# Fitting a minibinder to a bacterial phosphatase domain

An arginine stood on a helix of the target, its long, positively charged side chain able both to pair with acids and to lie against nonpolar groups. It belonged to a phosphotyrosine protein phosphatase I domain-containing protein from Acidobacteriota, the target for an 89-residue minibinder. Every structure and binding outcome here came from prediction, and none was measured.

Target sequence: MIAQMLMIVSLSMGQPAKPAAPEVVFVCEHGAAKSVIATAYFNKIAAERGLRARATYRGVNPQTDLSVGALKGLRDDGLATPDRKPSPITQADVDAAAVIFAIGCTLPANATASGKAGSWDDVPEDKGYAATRGAIKKHVEHLIDELLKKQRSQ

Starting binder: QSESYYKLVDEVLDELAEDPDFAEMDEEIKALEEEFTDDELQEIEEEVYEEVFVSGMSKEEMIAKYDESQKQYLELLREALAEKEAAAQ

Here is the predicted structure of the unmutated complex.
Amino acid sequence: MIAQMLMIVSLSMGQPAKPAAPEVVFVCEHGAAKSVIATAYFNKIAAERGLRARATYRGVNPQTDLSVGALKGLRDDGLATPDRKPSPITQADVDAAAVIFAIGCTLPANATASGKAGSWDDVPEDKGYAATRGAIKKHVEHLIDELLKKQRSQ
Amino acid sequence: QSESYYKLVDEVLDELAEDPDFAEMDEEIKALEEEFTDDELQEIEEEVYEEVFVSGMSKEEMIAKYDESQKQYLELLREALAEKEAAAQ
């Protein structure tokens, strides 16, 4: 009797496997602040606007730990904060990415040559969260608008 | 090891958020930041030395260093606003 209460089958409607959501890779010099902030805002706004894409972050020359100022700023703004150390962009990241965006850094040759790379060169040096966040939000919103147009035409 | 560090950072930020003196300072910082454009804030923030937490630092040491860094930032924001208001007269 009681053992039957969990027999409900999760019905997936038999849909074929969907392609994995496109991955956007944000890259800054140290992988610890600018790219982290961009990732958090991208994932929040993409979810709010129905964009089927996810972002992650990497560094060209990663530092040991995430920026405390970025972590606090994201917490204060109510965004998800990562708990993974800065890590370098790899060939596997380049291969898996749909789009790669450099934020005030020079990408390695394999990423530049991929045909997937763009850059934002007008984001302030990350010495404080407020100015960096403002510039990054503008760019993220524009990118999401472009990706939504692409998603809707497919 | 990195998991332990980020738990420690979270604990530091939680304790600071519950400290009334820090919370009051944090509110003033956020209010002052609204008085500036992003470009103006970038110039102010370039003068602040961000404290880098180092391995082996205790929670109490991290709290003290972060609090001191934010006090420096608050003073720079106050000075910048006073200069901006003086120039507008």
């Amino acid at each position: 009797m009681i053992a039957q209460m969990l027999m409900i089958v999760s019905l997936s409607m038999g849909q074929p496997a969907k392609p994995a959501a496109p991955e956007v890779v944000f890259v800054c010099e140290h992988g610890a602040a600018k790219s982290v902030i961009a990732t958090a805002y991208f994932n929040k706004i993409a979810a709010e606007r129905g964009l089927r894409a996810r972002a992650t972050y990497r560094g060209v020359n990663p530092q040991t730990d995430l920026s405390v100022g970025a972590l606090k700023g994201l917490r204060d703004d109510g965004l998800a904060t990562p708990d993974r150390k800065p890590s370098p962009i790899t060939q596997a990241d380049v291969d898996a990415a749909a789009v790669i965006f450099a934020i005030g850094c020079t990408l390695p040759a394999n990423a530049t040559a991929s045909g997937k790379a763009g850059s934002w060169d007008d984001v302030p040096e990350d010495k404080g969260y407020a100015a960096t966040r403002g510039a990054i939000k503008k760019h993220v919103e524009h990118l999401i608008d472009e990706l939504l147009k692409k998603q809707r035409s497919q | 090891q990195s998991e332990s560090y980020y738990k420690l950072v979270d604990e530091v930020l939680d304790e600071l958020a519950e400290d009334p003196d820090f919370a009051e300072m944090d509110e003033e910082i956020k209010a002052l930041e609204e008085e500036f454009t992003d470009d103006e804030l970038q110039e102010i923030e370039e003068e602040v030395y961000e404290e880098v937490f180092v391995s082996g630092m205790s929670k109490e040491e991290m709290i003290a260093k972060y609090d001191e860094s934010q006090k420096q930032y608050l003073e720079l924001l106050r000075e910048a606003l006073a200069e901006k208001e003086a120039a507008a007269q």

That arginine, R75, shared its helix with V68, L71, K72 and D76, and the site extended into loops around D65, D83 and K127. The binder's first helix lay along the target helix and the first two loops. Its second helix met K72 and D76, and its third reached the K127 loop.

A script chose the mutations. Each design was built on the best one so far, called the template, and compared with it.

## The first helix and the surface around R75

On a quick pass, Y6N+D14P seemed to hurt predicted binding. In the template, binder Y6 had nestled among target D65, L66, L71, D83 and K85, hydrogen bonding to D65 and the L66 backbone. Binder D14 had formed a salt bridge with R75.

The variant could not be placed reliably on the target. Asparagine covers much less surface than tyrosine, and proline both removes the charge and tends to break a helix, so either could have been responsible. The starting design remained the template.

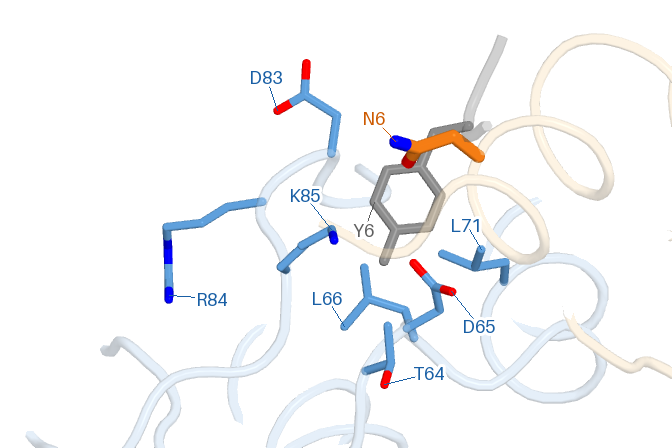
Y6N laid onto the earlier pose, with the old side chain gray, the new one orange and target residues, including D65, L66, L71 and D83, blue. Only one of the repeated predictions is pictured each time, with dashes for its possible hydrogen bonds; the discussion ignores those that don't recur across predictions.

Computationally, the binder carrying D10M+F53L bound favorably compared with the template. In the first helix, D10 gave up a salt bridge and a backbone hydrogen bond with target R75, and the methionine settled against L71 instead. At binder loop position 53, leucine kept the contact phenylalanine had made with target V68.

Nearby, binder Y5 gained a hydrogen bond to the target's L66 backbone, while Y6 left L66 and K85 to bond with T81. Covering L71 with a flexible, nonpolar side chain was a plausible benefit, although neither mutation was tested alone. Both were carried forward.

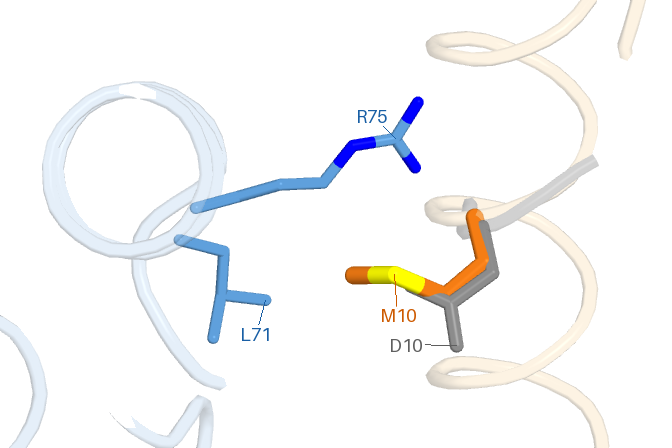
D10M beside target L71 and R75.

The predicted affinity of the L13F variant came out ahead of the template's. Binder L13 had rested on target K72 and R75, and the larger phenylalanine kept those partners while reaching V68 and L71 too. Binder M10 also picked up target T81, though V9 lost touch with V68 and F22 with K72.

The ring probably suited this spot because valine, leucine and the hydrocarbon stems of lysine and arginine can form one continuous greasy surface. F13 joined the template.

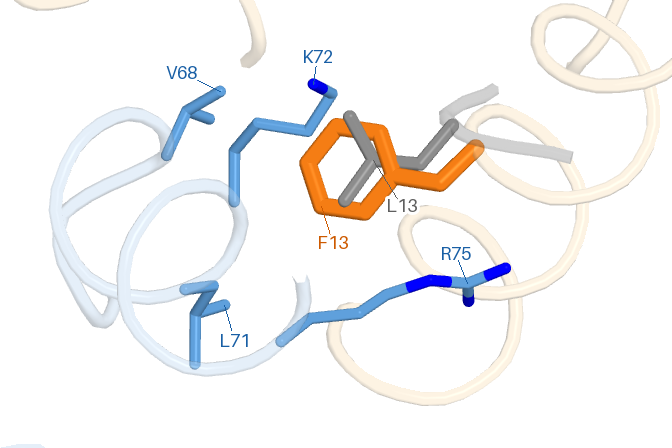
L13F against target V68, L71, K72 and R75.

## The third helix and its adjoining loop

The bottom line on D39E+Q42A was improved binding in the model. Both mutations lay in the binder's third helix, where position 39 had no lasting target contact before or after. Q42 had leaned on target P124, whereas alanine only grazed P124, E125, D126 and A131.

Across the interface, binder Y6 left T81 and returned to L66, hydrogen bonding to its backbone and to D65. A smaller residue at 42 may have let the binder seat more comfortably, but its effect could not be separated from that of D39E. The pair was kept.

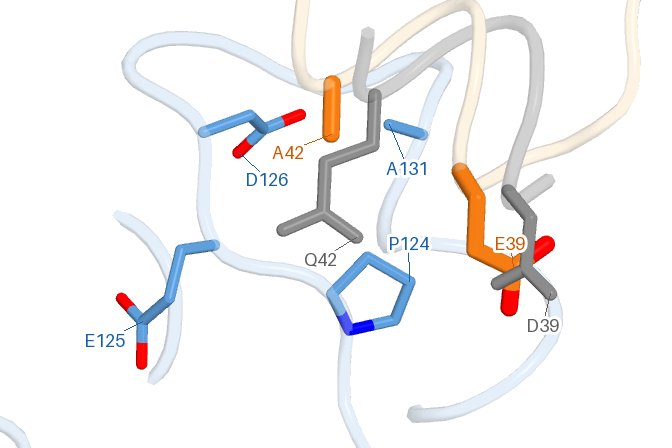
Q42A and D39E, with target P124, E125, D126 and A131.

According to the prediction, the E51D variant bound the target worse than the template. This mutation shortened an acidic side chain in the loop after the binder's third helix. Neither version held a steady contact with the target, so the contacts offered no explanation. The template kept E51.

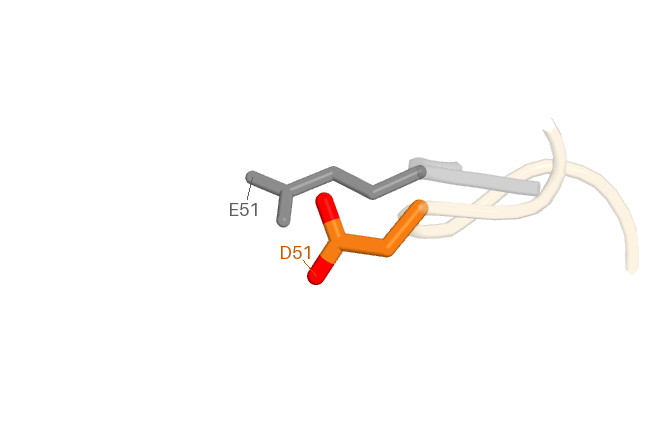
E51D in the binder, with no target residue near enough to draw.

## The second and fourth helices

The F22Y+E27A variant was a weaker predicted binder than the template. Both positions sat in the second helix. Tyrosine added a hydroxyl to ring 22 and lay against target K72, a contact also seen with phenylalanine. Position 27 stayed off the target as either glutamate or alanine.

Binder S2 even gained a contact with target K85, so the interface showed no clear cause for the decline. Both mutations were dropped.

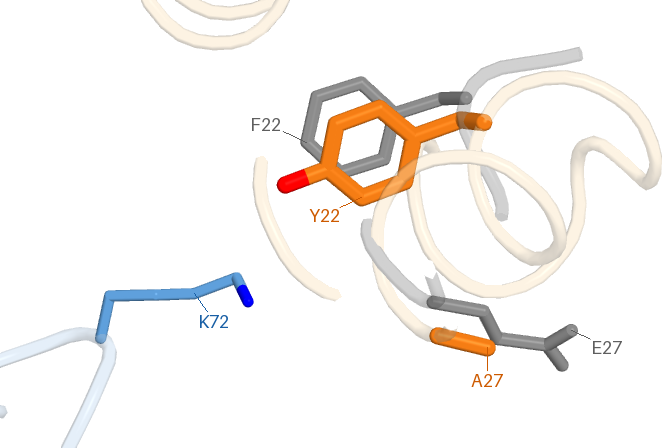
F22Y and E27A, shown with target K72.

A quick look at A64K+Q72E suggested that it hurt predicted binding badly. These mutations put a positive and a negative charge on the binder's fourth helix, at positions that engaged the target neither before nor after.

The only contact change was that binder E45 no longer sat close to the like-charged target D126, which would ordinarily be a relief. The large loss went unexplained, and the template stood.

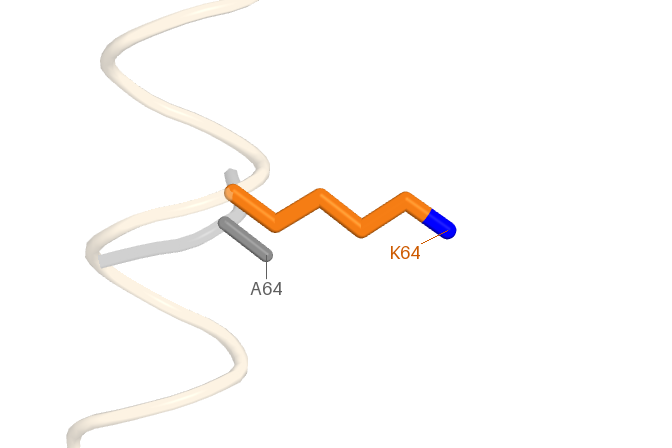
A64K in the binder, with no target residue within drawing range.

## Facing the target helix and the P124 loop

In the computation, the binder carrying F13Y+A42E compared very unfavorably with the template. Binder F13 had covered target V68, L71, K72 and R75, while A42 had brushed the P124 loop. No dependable bound arrangement emerged for the variant.

Tyrosine may have pushed a polar hydroxyl into a nonpolar patch, and glutamate may have brought bulk and negative charge too near target E125 and D126. Either could have done the damage, and neither was retained.

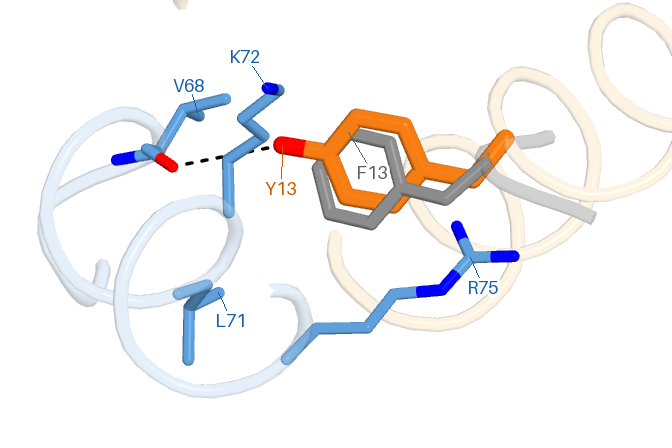
F13Y with target V68, L71, K72 and R75.

## Around the rim of the interface

Set against the template, the computed affinity of F36L+E51D came out ahead. Both mutations lay in binder loops, and neither the old nor the new side chains touched the target consistently. Elsewhere, binder S2 gained contact with target K85, and binder E45 with G128.

Because E51D alone had lowered predicted binding on this same template, the gain pointed to F36L, either by itself or in combination with D51. Perhaps the smaller residue changed how the binder's helices sat together. Both mutations entered the template.

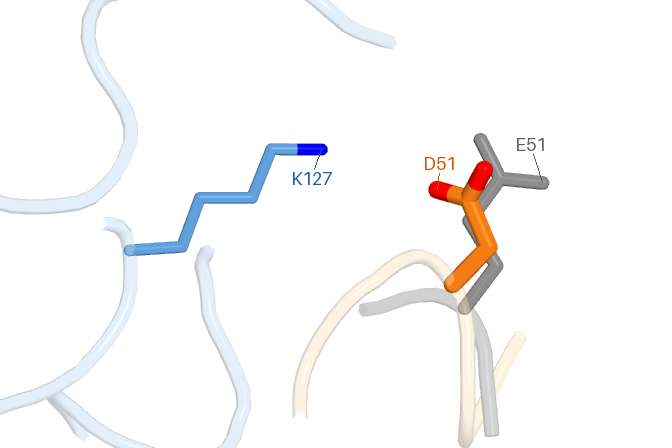
E51D, shown with target K127.

For E27A alone, the verdict was much poorer predicted binding. Position 27 in the second helix again made no stable target contact with either side chain. Yet binder E45, over in the third helix, lost its packing against target D126 and A130 and its hydrogen bond to the A131 backbone.

That suggested an indirect role for E27, perhaps in keeping the helices aligned. It also made E27A a suspect in the earlier decline with F22Y. The glutamate stayed.

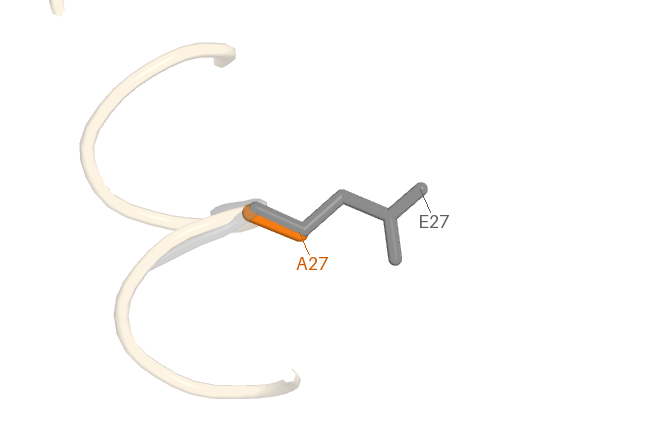
E27A in the binder, with no target residue close enough to show.

The prediction had E3A+V48L binding worse than the template. Binder position 3, in the first helix, only skimmed target D83 before and after. In the third helix, V48 had made no persistent contact, and the longer leucine just reached target K127.

Meanwhile, binder L41 came away from target A130, and E45 lost both its G128 contact and its hydrogen bond to the A130 backbone. A looser hold on this loop probably outweighed the faint new touch. The pair was discarded.

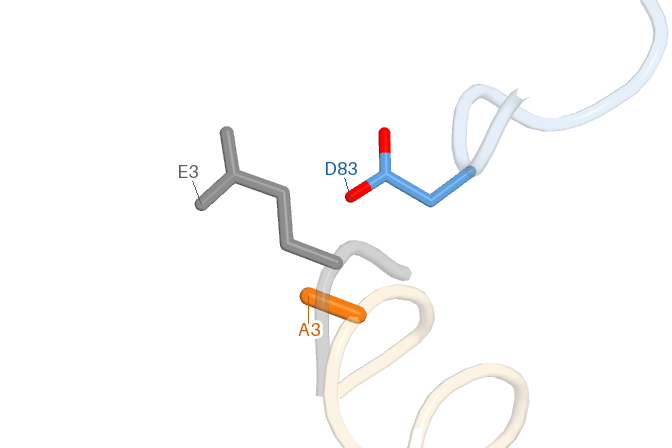
E3A next to target D83.

## Aromatic contacts and salt bridges

The Y6W+Y49I variant was modelled as a far weaker binder than the template. Binder Y6 had hydrogen bonded to the target's L66 backbone and fitted among L66, L71, D83, R84 and K85. Tryptophan lost the bond and touched only L66 and D83. In the third helix, Y49 had lain over target G69 and G128, and isoleucine reached neither.

Binder S2, M10 and D38 also lost contact with target K85, L71 and A131, respectively. Tryptophan may have been too bulky for its niche, and isoleucine too short to replace a flat ring over glycines. Both tyrosines stayed.

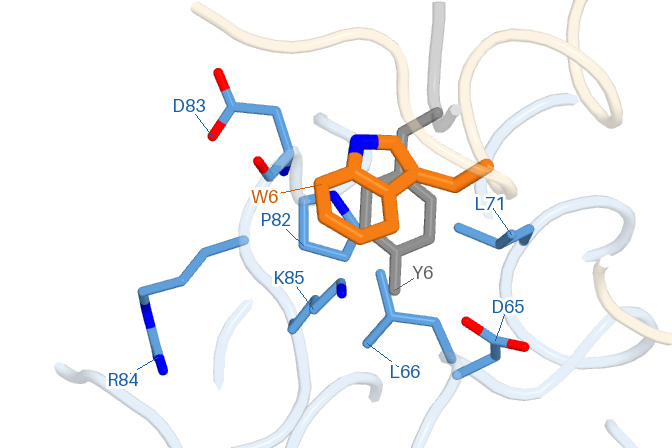
Y6W among target residues including L66, L71, D83, R84 and K85.

At a glance, D14Y+V54Y seemed to hurt computed binding severely. Binder D14 had paired with target R75, and loop residue V54 had made only glancing contact with D65. The variant's position on the target was uncertain.

A neutral tyrosine could not preserve the salt bridge, and a large ring at 54 may have crowded D65. The result echoed the design containing D14P, though neither isolated position 14. The template was unchanged.

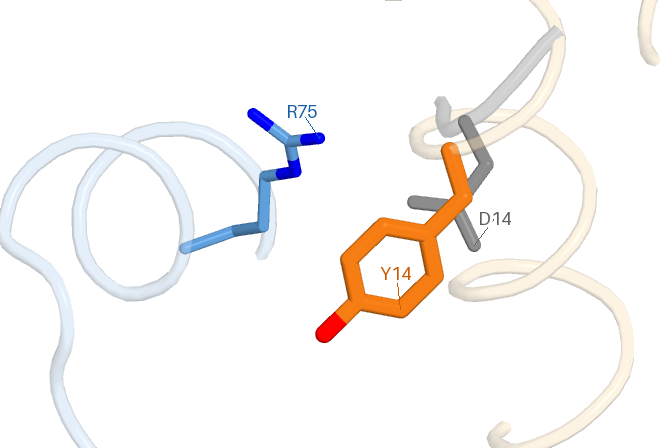
D14Y beside target R75.

Computationally, the binder with Y6F+F22L bound much less favorably than the template. Y6F removed the hydroxyl from a residue that had hydrogen bonded to the target's L66 backbone, and F22L removed the ring lying against target K72.

With no trustworthy model of the complex, the new contacts were unknown. Both changes looked conservative, but either the missing hydroxyl or the reduced packing could have mattered. Neither was adopted.

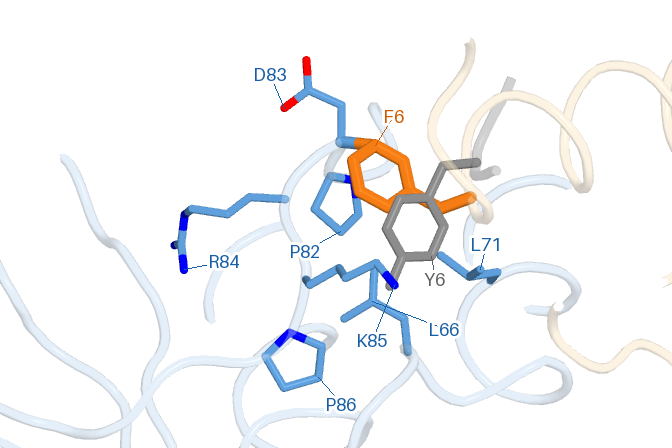
Y6F with target residues including L66, L71, D83 and K85.

The expected affinity of K30Y+A42L fell far behind the template's. Binder K30, in the second helix, had formed a salt bridge with target D76 despite sitting near the positive K72. A42 had lightly touched the P124 loop.

This variant also lacked a convincing placement. Tyrosine could not supply the charge for D76, and leucine may have crowded the loop, as glutamate perhaps had. Both mutations were left behind.

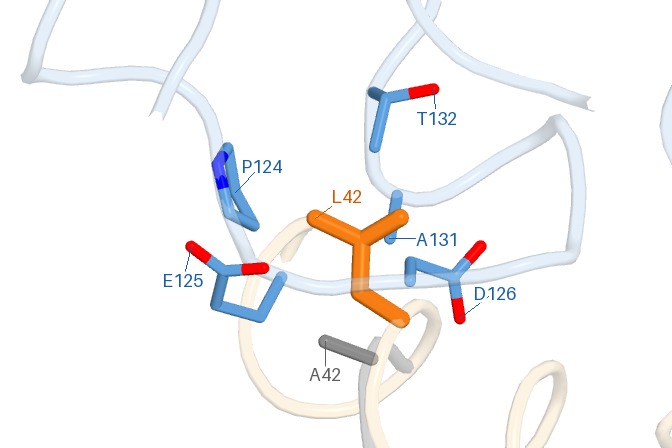
A42L laid onto the earlier pose, with target P124, E125, D126, A131 and T132.

## The whole interface

The best design carried D10M+L13F+F36L+D39E+Q42A+E51D+F53L. It was predicted to bind far better than the starting design, and its interface was modelled with confidence.

Final binder: QSESYYKLVMEVFDELAEDPDFAEMDEEIKALEEELTDEELAEIEEEVYEDVLVSGMSKEEMIAKYDESQKQYLELLREALAEKEAAAQ

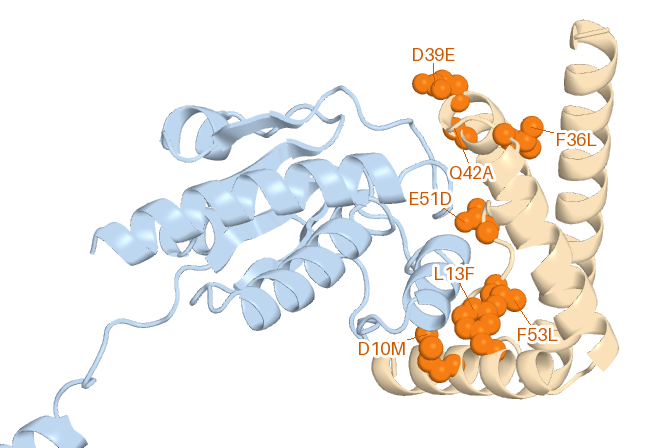
The final complex, with the target pale blue, the binder pale orange and the side chains that differ from the start as orange spheres.

The predictions favored nonpolar cover for the target helix. The clearest case was phenylalanine at binder position 13, spanning V68, L71, K72 and R75. Around it, binder M10 met L71, L53 and Y66 met V68, and F22 met K72. Complementary charges bordered this patch, with binder D14, D26 and K30 pairing with target R75, K72 and D76, respectively.

At the target loops, the favored design used tyrosine at binder position 6 to combine ring packing with a hydrogen bond, and tyrosine at 49 to lie over glycines. A small alanine sat at 42, while binder E45 and E46 hydrogen bonded to the backbone of the K127 loop.

The predictions argued against replacing Y6, removing the salt bridges at 14 or 30, adding a hydroxyl at 13 or enlarging 42, although all of that evidence came from paired mutations. They also favored keeping binder E27, whose replacement by alanine sharply lowered predicted binding even though it had no steady contact with the target.